The target was a type II toxin-antitoxin system HicB family antitoxin from Roseiconus nitratireducens, possibly a single domain of it.

Target sequence: MRRHVFQALLTPDEECGGYTICALHYPGVVSEGETLEEAKEGISEAFLAMLESRVAHGESMMYSDLPVVEQEENSRVIRIVVDG

Its site, a set of strands and adjoining loops, was engaged by a nanobody. Both chains are numbered sequentially, without an antibody numbering scheme.

Starting nanobody: QVQLVETGGGLVQAGGSLRLSCAASGNIVYALTMGWYRQAPGKQRELVAAIKIAGSTKYADSVQGRFTISRDNAKNAVYLQMNSLTPEDTAVYFCNALVLNSVINPIPEDYWGQGTQVTVSS

The two are predicted to dock like this:
Amino acid sequence: MRRHVFQALLTPDEECGGYTICALHYPGVVSEGETLEEAKEGISEAFLAMLESRVAHGESMMYSDLPVVEQEENSRVIRIVVDG
Amino acid sequence: QVQLVETGGGLVQAGGSLRLSCAASGNIVYALTMGWYRQAPGKQRELVAAIKIAGSTKYADSVQGRFTISRDNAKNAVYLQMNSLTPEDTAVYFCNALVLNSVINPIPEDYWGQGTQVTVSS
């Protein structure tokens, strides 16, 4: 079992409720959820789907070079751990 | 800088349809939630419809079933299909987007279009 760790921005959605979550270093790896746990699960599934697609096509697994950033009060950069 | 440009407004007869379009351009990492608001003369601006980046939607009760919001993430564009229009839908319609410009300082910010007039005559 292989462990992956990546950073994601978690944003509460004041208009629609719940959360939007997007990977900072993997373009297009995004999800949403009514709770933090649902959002985390959704982006984990999106990440694994991205990995499966990129491995099948021989593409880069990572959009690298971006630094770790500090969180703002109403937005949050969090670590997502995925076993796959 | 980010710009939002609305198109598709105009004059239409009651019972008719219009489709509004809005594209966000500029320095964009993600357009998170995008949406449409409207403001009639003498009234407060109100949410019409919003759509999250993964596709979940919300509608004002007054437009539910008549209006459909959609988005194209590759173009950072949002659309509003407005059917069965009534004179009460007459307003300036504004595009809104919550945009992430940078992963270094990842602070999403709201951007607004200039508005497009929708006028529904009886």
């Amino acid at each position: 079992m292989r462990r992956h760790v990546f950073q994601a921005l978690l944003t509460p959605d004041e208009e629609c409720g719940g959360y939007t979550i997007c990977a900072l270093h993997y373009p297009g790896v995004v999800s949403e959820g009514e709770t933090l746990e649902e959002a985390k699960e959704g982006i984990s599934e999106a990440f694994l789907a991205m990995l499966e697609s990129r491995v099948a096509h021989g593409e880069s697994m990572m959009y690298s070079d971006l630094p770790v950033v500090e969180q703002e009060e109403n937005s949050r950069v969090i670590r997502i751990v995925v076993d796959g | 800088q980010v710009q939002l440009v609305e198109t598709g407004g105009g004059l239409v007869q009651a019972g008719g349809s219009l489709r509004l379009s809005c594209a966000a351009s500029g320095n964009i990492v993600y357009a998170l939630t995008m949406g449409w608001y409207r403001q009639a003369p003498g009234k407060q601006r109100e949410l019409v419809a919003a759509i999250k980046i993964a596709g979940s939607t919300k509608y004002a009760d007054s437009v539910q079933g008549r209006f459909t919001i959609s988005r194209d993430n590759a173009k950072n564009a949002v659309y509003l299909q407005m059917n069965s229009l009534t004179p009460e839908d007459t307003a300036v319609y504004f595009c809104n987007a919550l945009v992430l410009n940078s992963v270094i300082n990842p602070i999403p910010e709201d951007y607004w279009g200039q508005g497009t007039q929708v006028t529904v005559s009886s």

All structures and binding outcomes were computed, and none was tested experimentally.

## Mutant 1

T33S, A54G, V103I and I104R together were predicted to weaken binding sharply relative to the starting design. No reliable pose emerged. Binder T33 had hydrogen-bonded to target D13, while A54 had rested on target S31 and E32, and V103 on target L24. Shortening the first two may have loosened the fit.

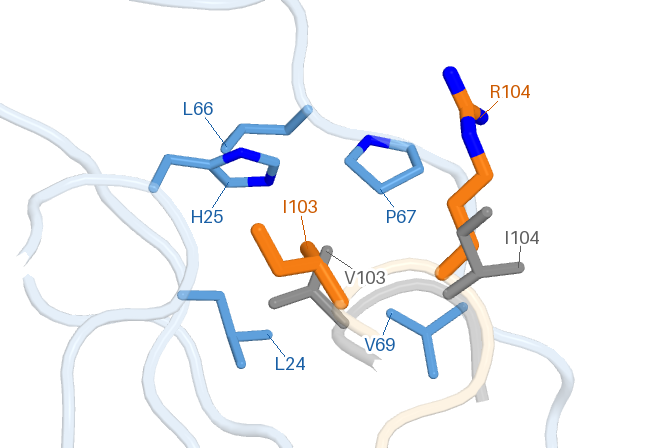
V103I and I104R near target L24, P67 and V69, with old side chains gray, new ones orange and target residues blue. Throughout, dashed lines are the polar contacts of just the one model drawn; the text goes by what most predictions agree on, which may be fewer bonds.

## Mutant 2

With K58N, L100N, V103N and I107V, computed binding fell steeply, leaving no dependable pose. Binder L100 and V103 had covered target L9 and L24, hydrophobic partners that probably suited asparagine poorly. K58 had hydrogen-bonded to the target E15 backbone.

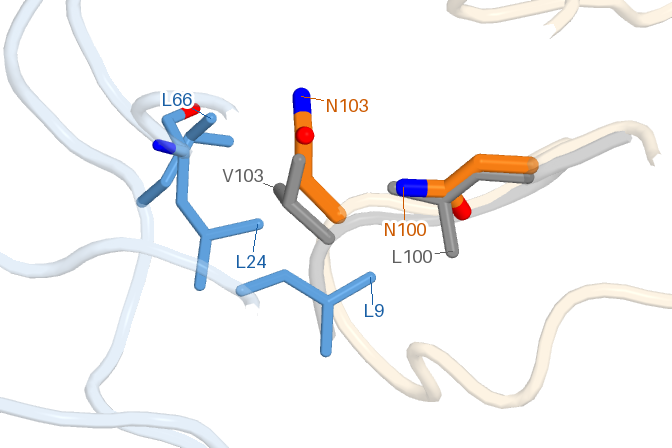
V103N and L100N near target L9 and L24, overlaid on the earlier pose.

## Mutant 3

The combination of Y30H, T33D, A50M and K58R was computed to be highly unfavorable, and its placement was uncertain. Binder Y30 had lain against target C22 and V30 and hydrogen-bonded to the A23 backbone, which the shorter histidine might not reach. T33D may also have introduced repulsion with target D13.

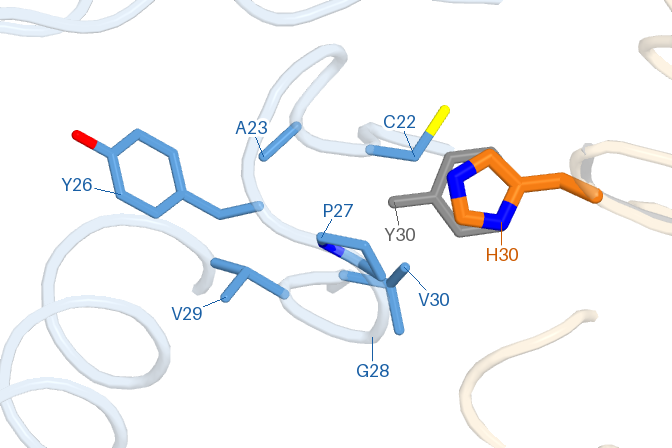
Y30H near target C22, A23 and V30, overlaid on the earlier pose.

## Mutant 4

K58Q with V103Q was expected to reduce affinity. Binder Q58 still touched target C16 but lost the hydrogen bond to the E15 backbone. Q103 exchanged packing on target L24 for a hydrogen bond to its backbone. New contacts elsewhere, including a salt bridge from binder K52 to target D13, apparently did not compensate.

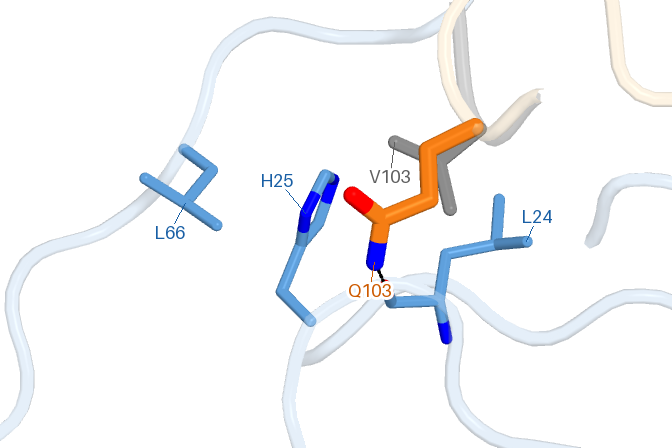
V103Q beside target L24, H25 and L66.

## Mutant 5

Y30I, K58I, L100T and I107R came out far behind in the prediction, without a credible pose. Isoleucine could supply neither of the side-chain hydrogen bonds made by binder Y30 and K58, and threonine offered target L9 less hydrophobic surface than leucine.

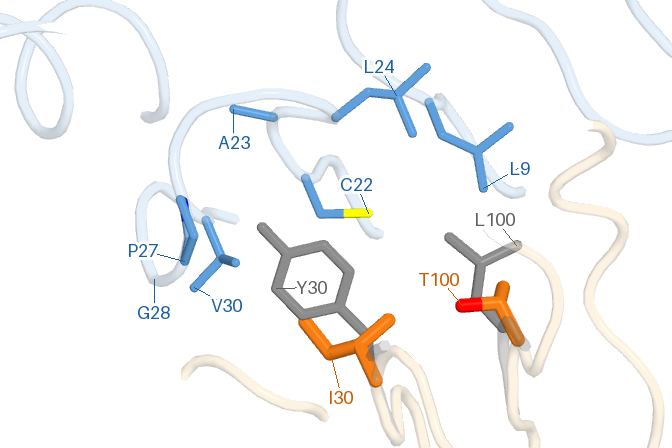
Y30I and L100T near target L9, C22 and V30, overlaid on the earlier pose.

## Mutant 6

Pairing Y30W with K52H was predicted to weaken binding greatly. The complex could not be placed reliably. Tryptophan was bulkier than binder Y30 and lacked its hydroxyl, while histidine may not have reproduced the contacts of K52 with target D13, C16, G17 and E32.

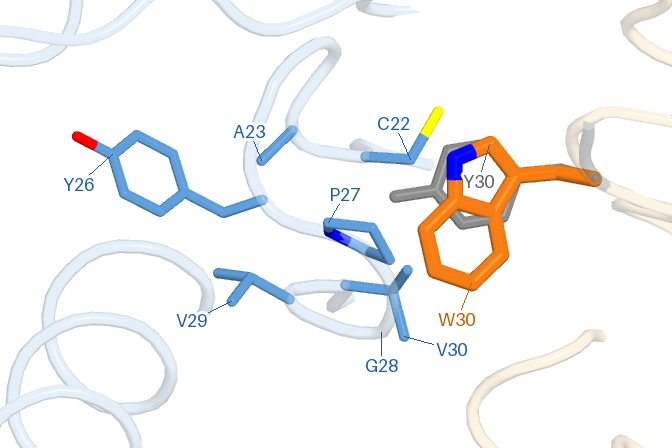
Y30W near target C22, A23 and V30, overlaid on the earlier pose.

## Mutant 7

A54L alone was predicted to strengthen binding and became the running best. Like alanine, the CDR2 leucine lay against target S31 and E32, but it added a backbone hydrogen bond to E32 as binder S56 lost one. Binder I53 also gained packing on target T20. The larger aliphatic side chain probably seated the loop better along this strand.

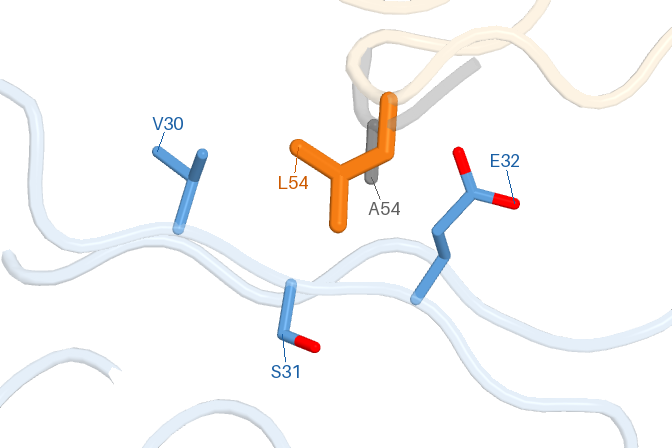
A54L against target V30, S31 and E32.

## Mutant 8

L54Y sent computed binding sharply down. Tyrosine still touched target S31 and E32, but binder positions 54 and 55 lost their backbone hydrogen bonds to E32, and I53 left target T20. The rigid ring may have been too bulky for close backbone pairing.

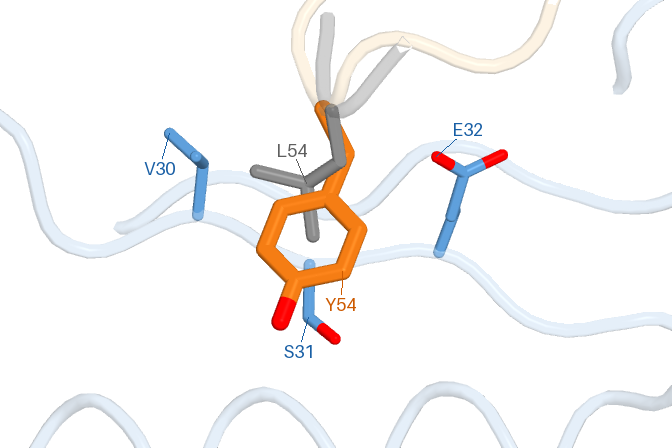
L54Y against target V30, S31 and E32.

## Mutant 9

A large loss of affinity was expected for Y30F, S56D, L98W and V103W, which yielded no trustworthy pose. Phenylalanine lacked the hydroxyl of binder Y30, a residue hydrogen-bonded to the target A23 and Y26 backbones. S56D put an acid in place of a hydrogen-bond partner of target E32. Either change, or the bulky tryptophans, could have contributed.

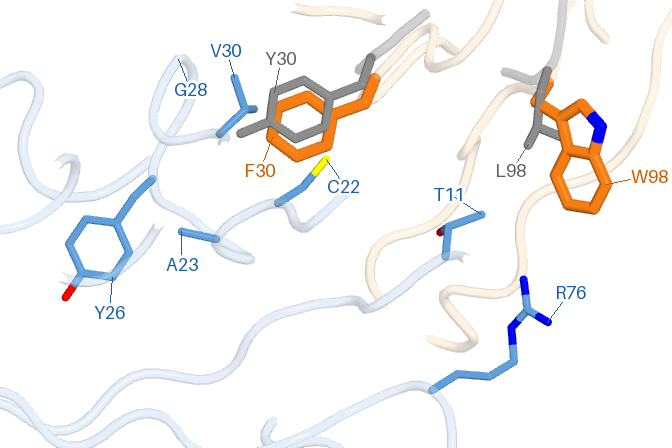
Y30F and L98W near target T11, C22, A23 and Y26.

## Mutant 10

N96K with D110K was expected to enhance affinity, and both were carried forward. Neither CDR3 position had made persistent target contact. Now binder K96 formed a salt bridge with target E15, and K110 with target E14, suggesting that positive charge complemented this acidic loop. Binder L47 and A50 also settled against E15.

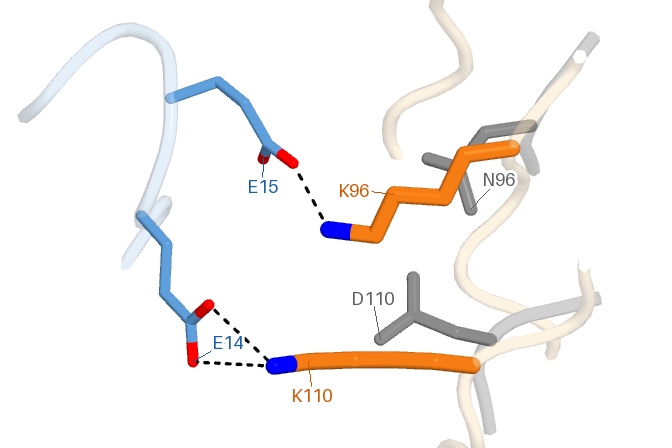
N96K and D110K beside target E14 and E15.

## Mutant 11

Y30A, A50I, L54R and S56N were computed to be strongly unfavorable. The pose shifted, and binder A30 only grazed target V30. Binder R54 and N56 left target E32, the former for a salt bridge with E45 and the latter for E34, while binder T33 lost target D13. The new salt bridge apparently could not replace the original anchors.

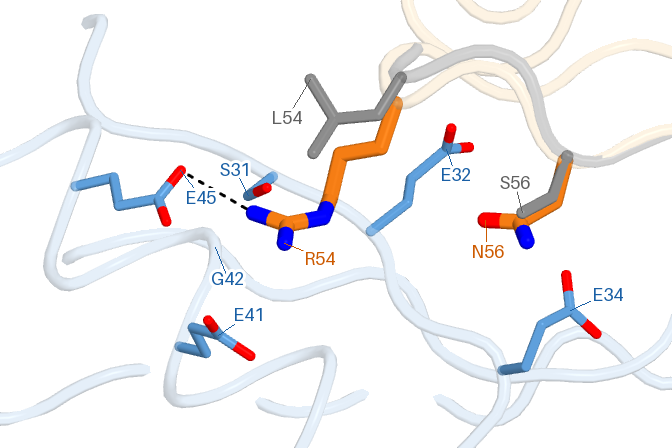
L54R and S56N near target E32, E34 and E45, with the old binder overlaid on the new pose.

## Mutant 12

A31V, K52G, S102D and I104R came out ahead in the prediction, and all four entered the running best. Glycine gave up the hydrogen bonds of binder K52 to the target G17 and Y19 backbones, along with most of its packing. R104 lost contact with target P67 and Q71, and V31 and D102 had no lasting partners.

Elsewhere, binder L32 reached target T20, K58 packed against target E15, and S56 regained its backbone hydrogen bond to target E32. Removing the lysine may have let neighbors settle closer, but no mutation was tested alone.

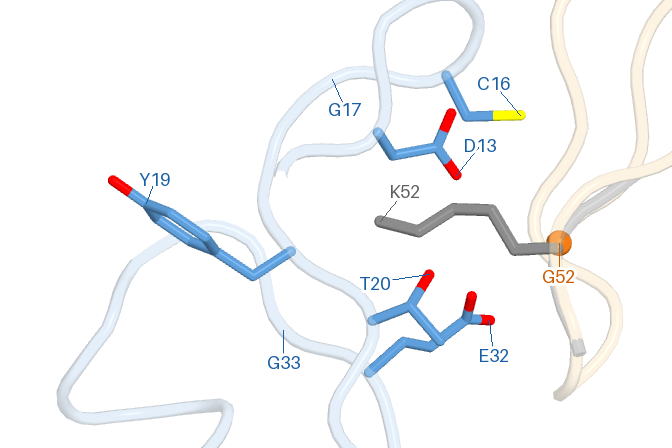
K52G near target D13, C16, G17, Y19 and E32.

## Mutant 13

Computed binding dropped markedly with Y30L, G52K, V103F and P106L. Binder L30 still packed on target C22 and V30 but lost the hydrogen bonds to the A23, Y26 and G28 backbones. Binder positions 106 and 108 lost target L9, and L32 lost target T20. These losses seemingly outweighed a salt bridge from binder K52 to target E32 and new packing of F103 on target L66.

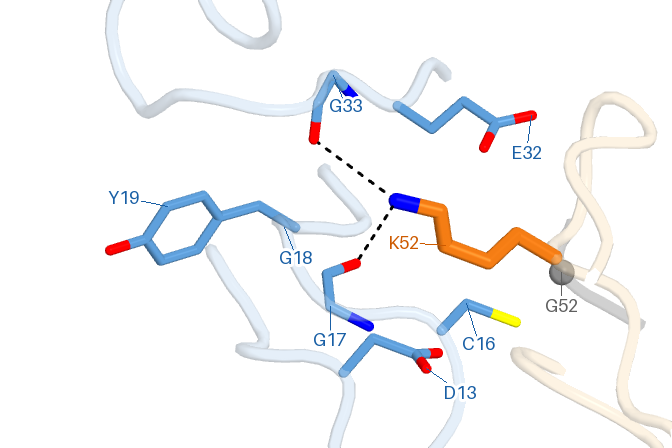
G52K near target D13, C16, G17 and E32.

## Mutant 14

L32R and L100P were predicted to weaken binding severely, and no convincing pose remained. Binder L32 had covered target T11 and T20, and L100 had covered target L9. Arginine would bring charge into a snug, uncharged contact, while proline could distort CDR3.

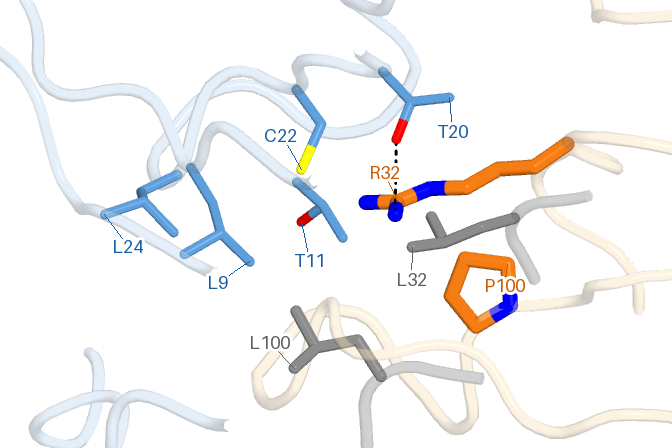
L32R and L100P near target L9, T11 and T20.

## Mutant 15

Y30E with R104E fell far behind in the prediction. The pose moved, and neither glutamate held a target contact. Since binder R104 had made none either, the likelier cause was losing the packing and hydrogen bonds of Y30, although added negative charge near an acidic target may have contributed.

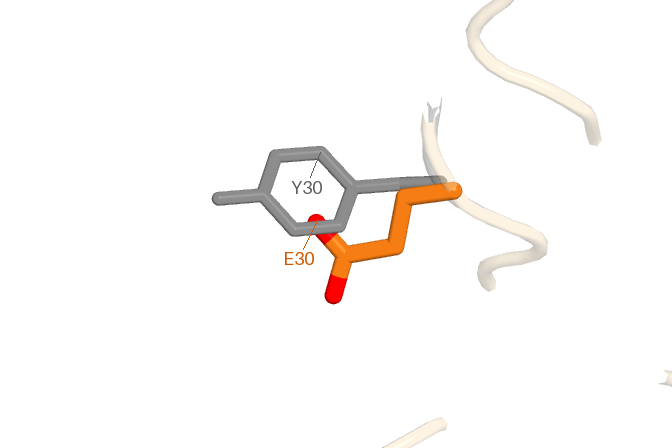
Y30E, with the old binder overlaid on the new pose and no target residue close enough to draw.

## Mutant 16

A50I, G52P, L54Y and S56D were expected to reduce affinity substantially. The nanobody adopted a different pose, with Y54 against target G28, A46, A49 and M50, and D56 near the like-charged target E45. Binder I50 left target E15, and P52 had no stable partner. Together, the mutations probably disrupted CDR2 pairing with target E32.

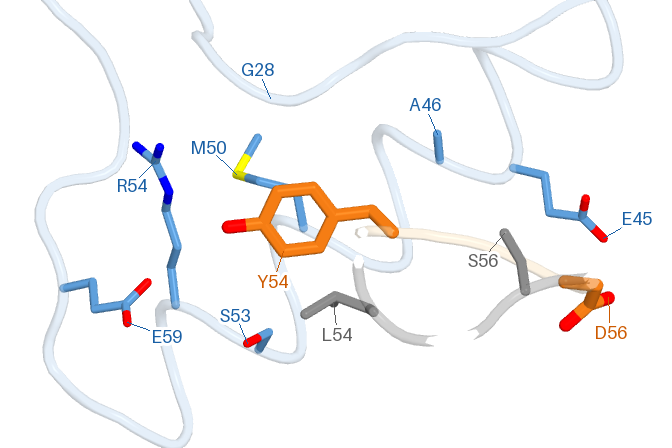
L54Y and S56D near target G28, E45, A46 and M50, with the old binder overlaid on the new pose.

## Final design

Mutant 12 was the best overall, combining A31V, K52G, A54L, N96K, S102D, I104R and D110K. It came out far ahead of the start in the prediction, with a confidently modelled interface.

Final nanobody: QVQLVETGGGLVQAGGSLRLSCAASGNIVYVLTMGWYRQAPGKQRELVAAIGILGSTKYADSVQGRFTISRDNAKNAVYLQMNSLTPEDTAVYFCKALVLNDVRNPIPEKYWGQGTQVTVSS

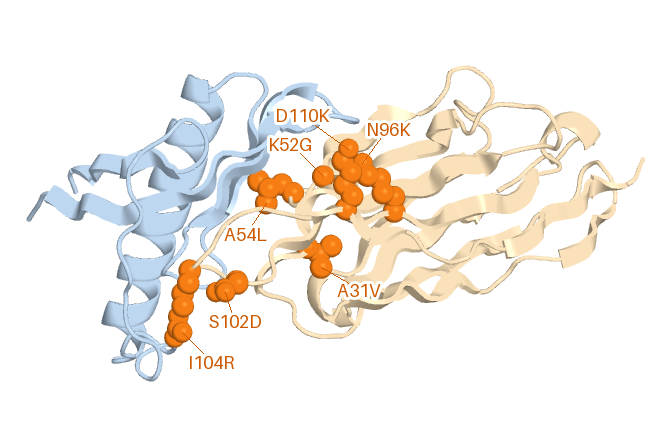
The final complex, with the target pale blue, the binder pale orange and side chains differing from the start as orange spheres.

The predictions favored tyrosine at binder position 30, packing on target C22 and V30 while hydrogen-bonding to nearby backbone. Every replacement fared poorly, though always alongside other mutations. In CDR2, they favored leucine over alanine or tyrosine at 54, with positions 54–56 hydrogen-bonded to target E32. Glycine was accommodated at 52.

The target's acidic loop was best matched by binder lysines at 96 and 110, supported by K58 and by hydrogen bonds from T33 to target D13 and Y37 to target E15. Nonpolar binder residues suited the rest: L32 and I53 around target T20, and L100, V103, P106 and P108 over target L9 and L24. The predictions argued against aromatic bulk at 54 and, less directly, against acids facing target D13 or E32 and polar replacements at the hydrophobic contacts.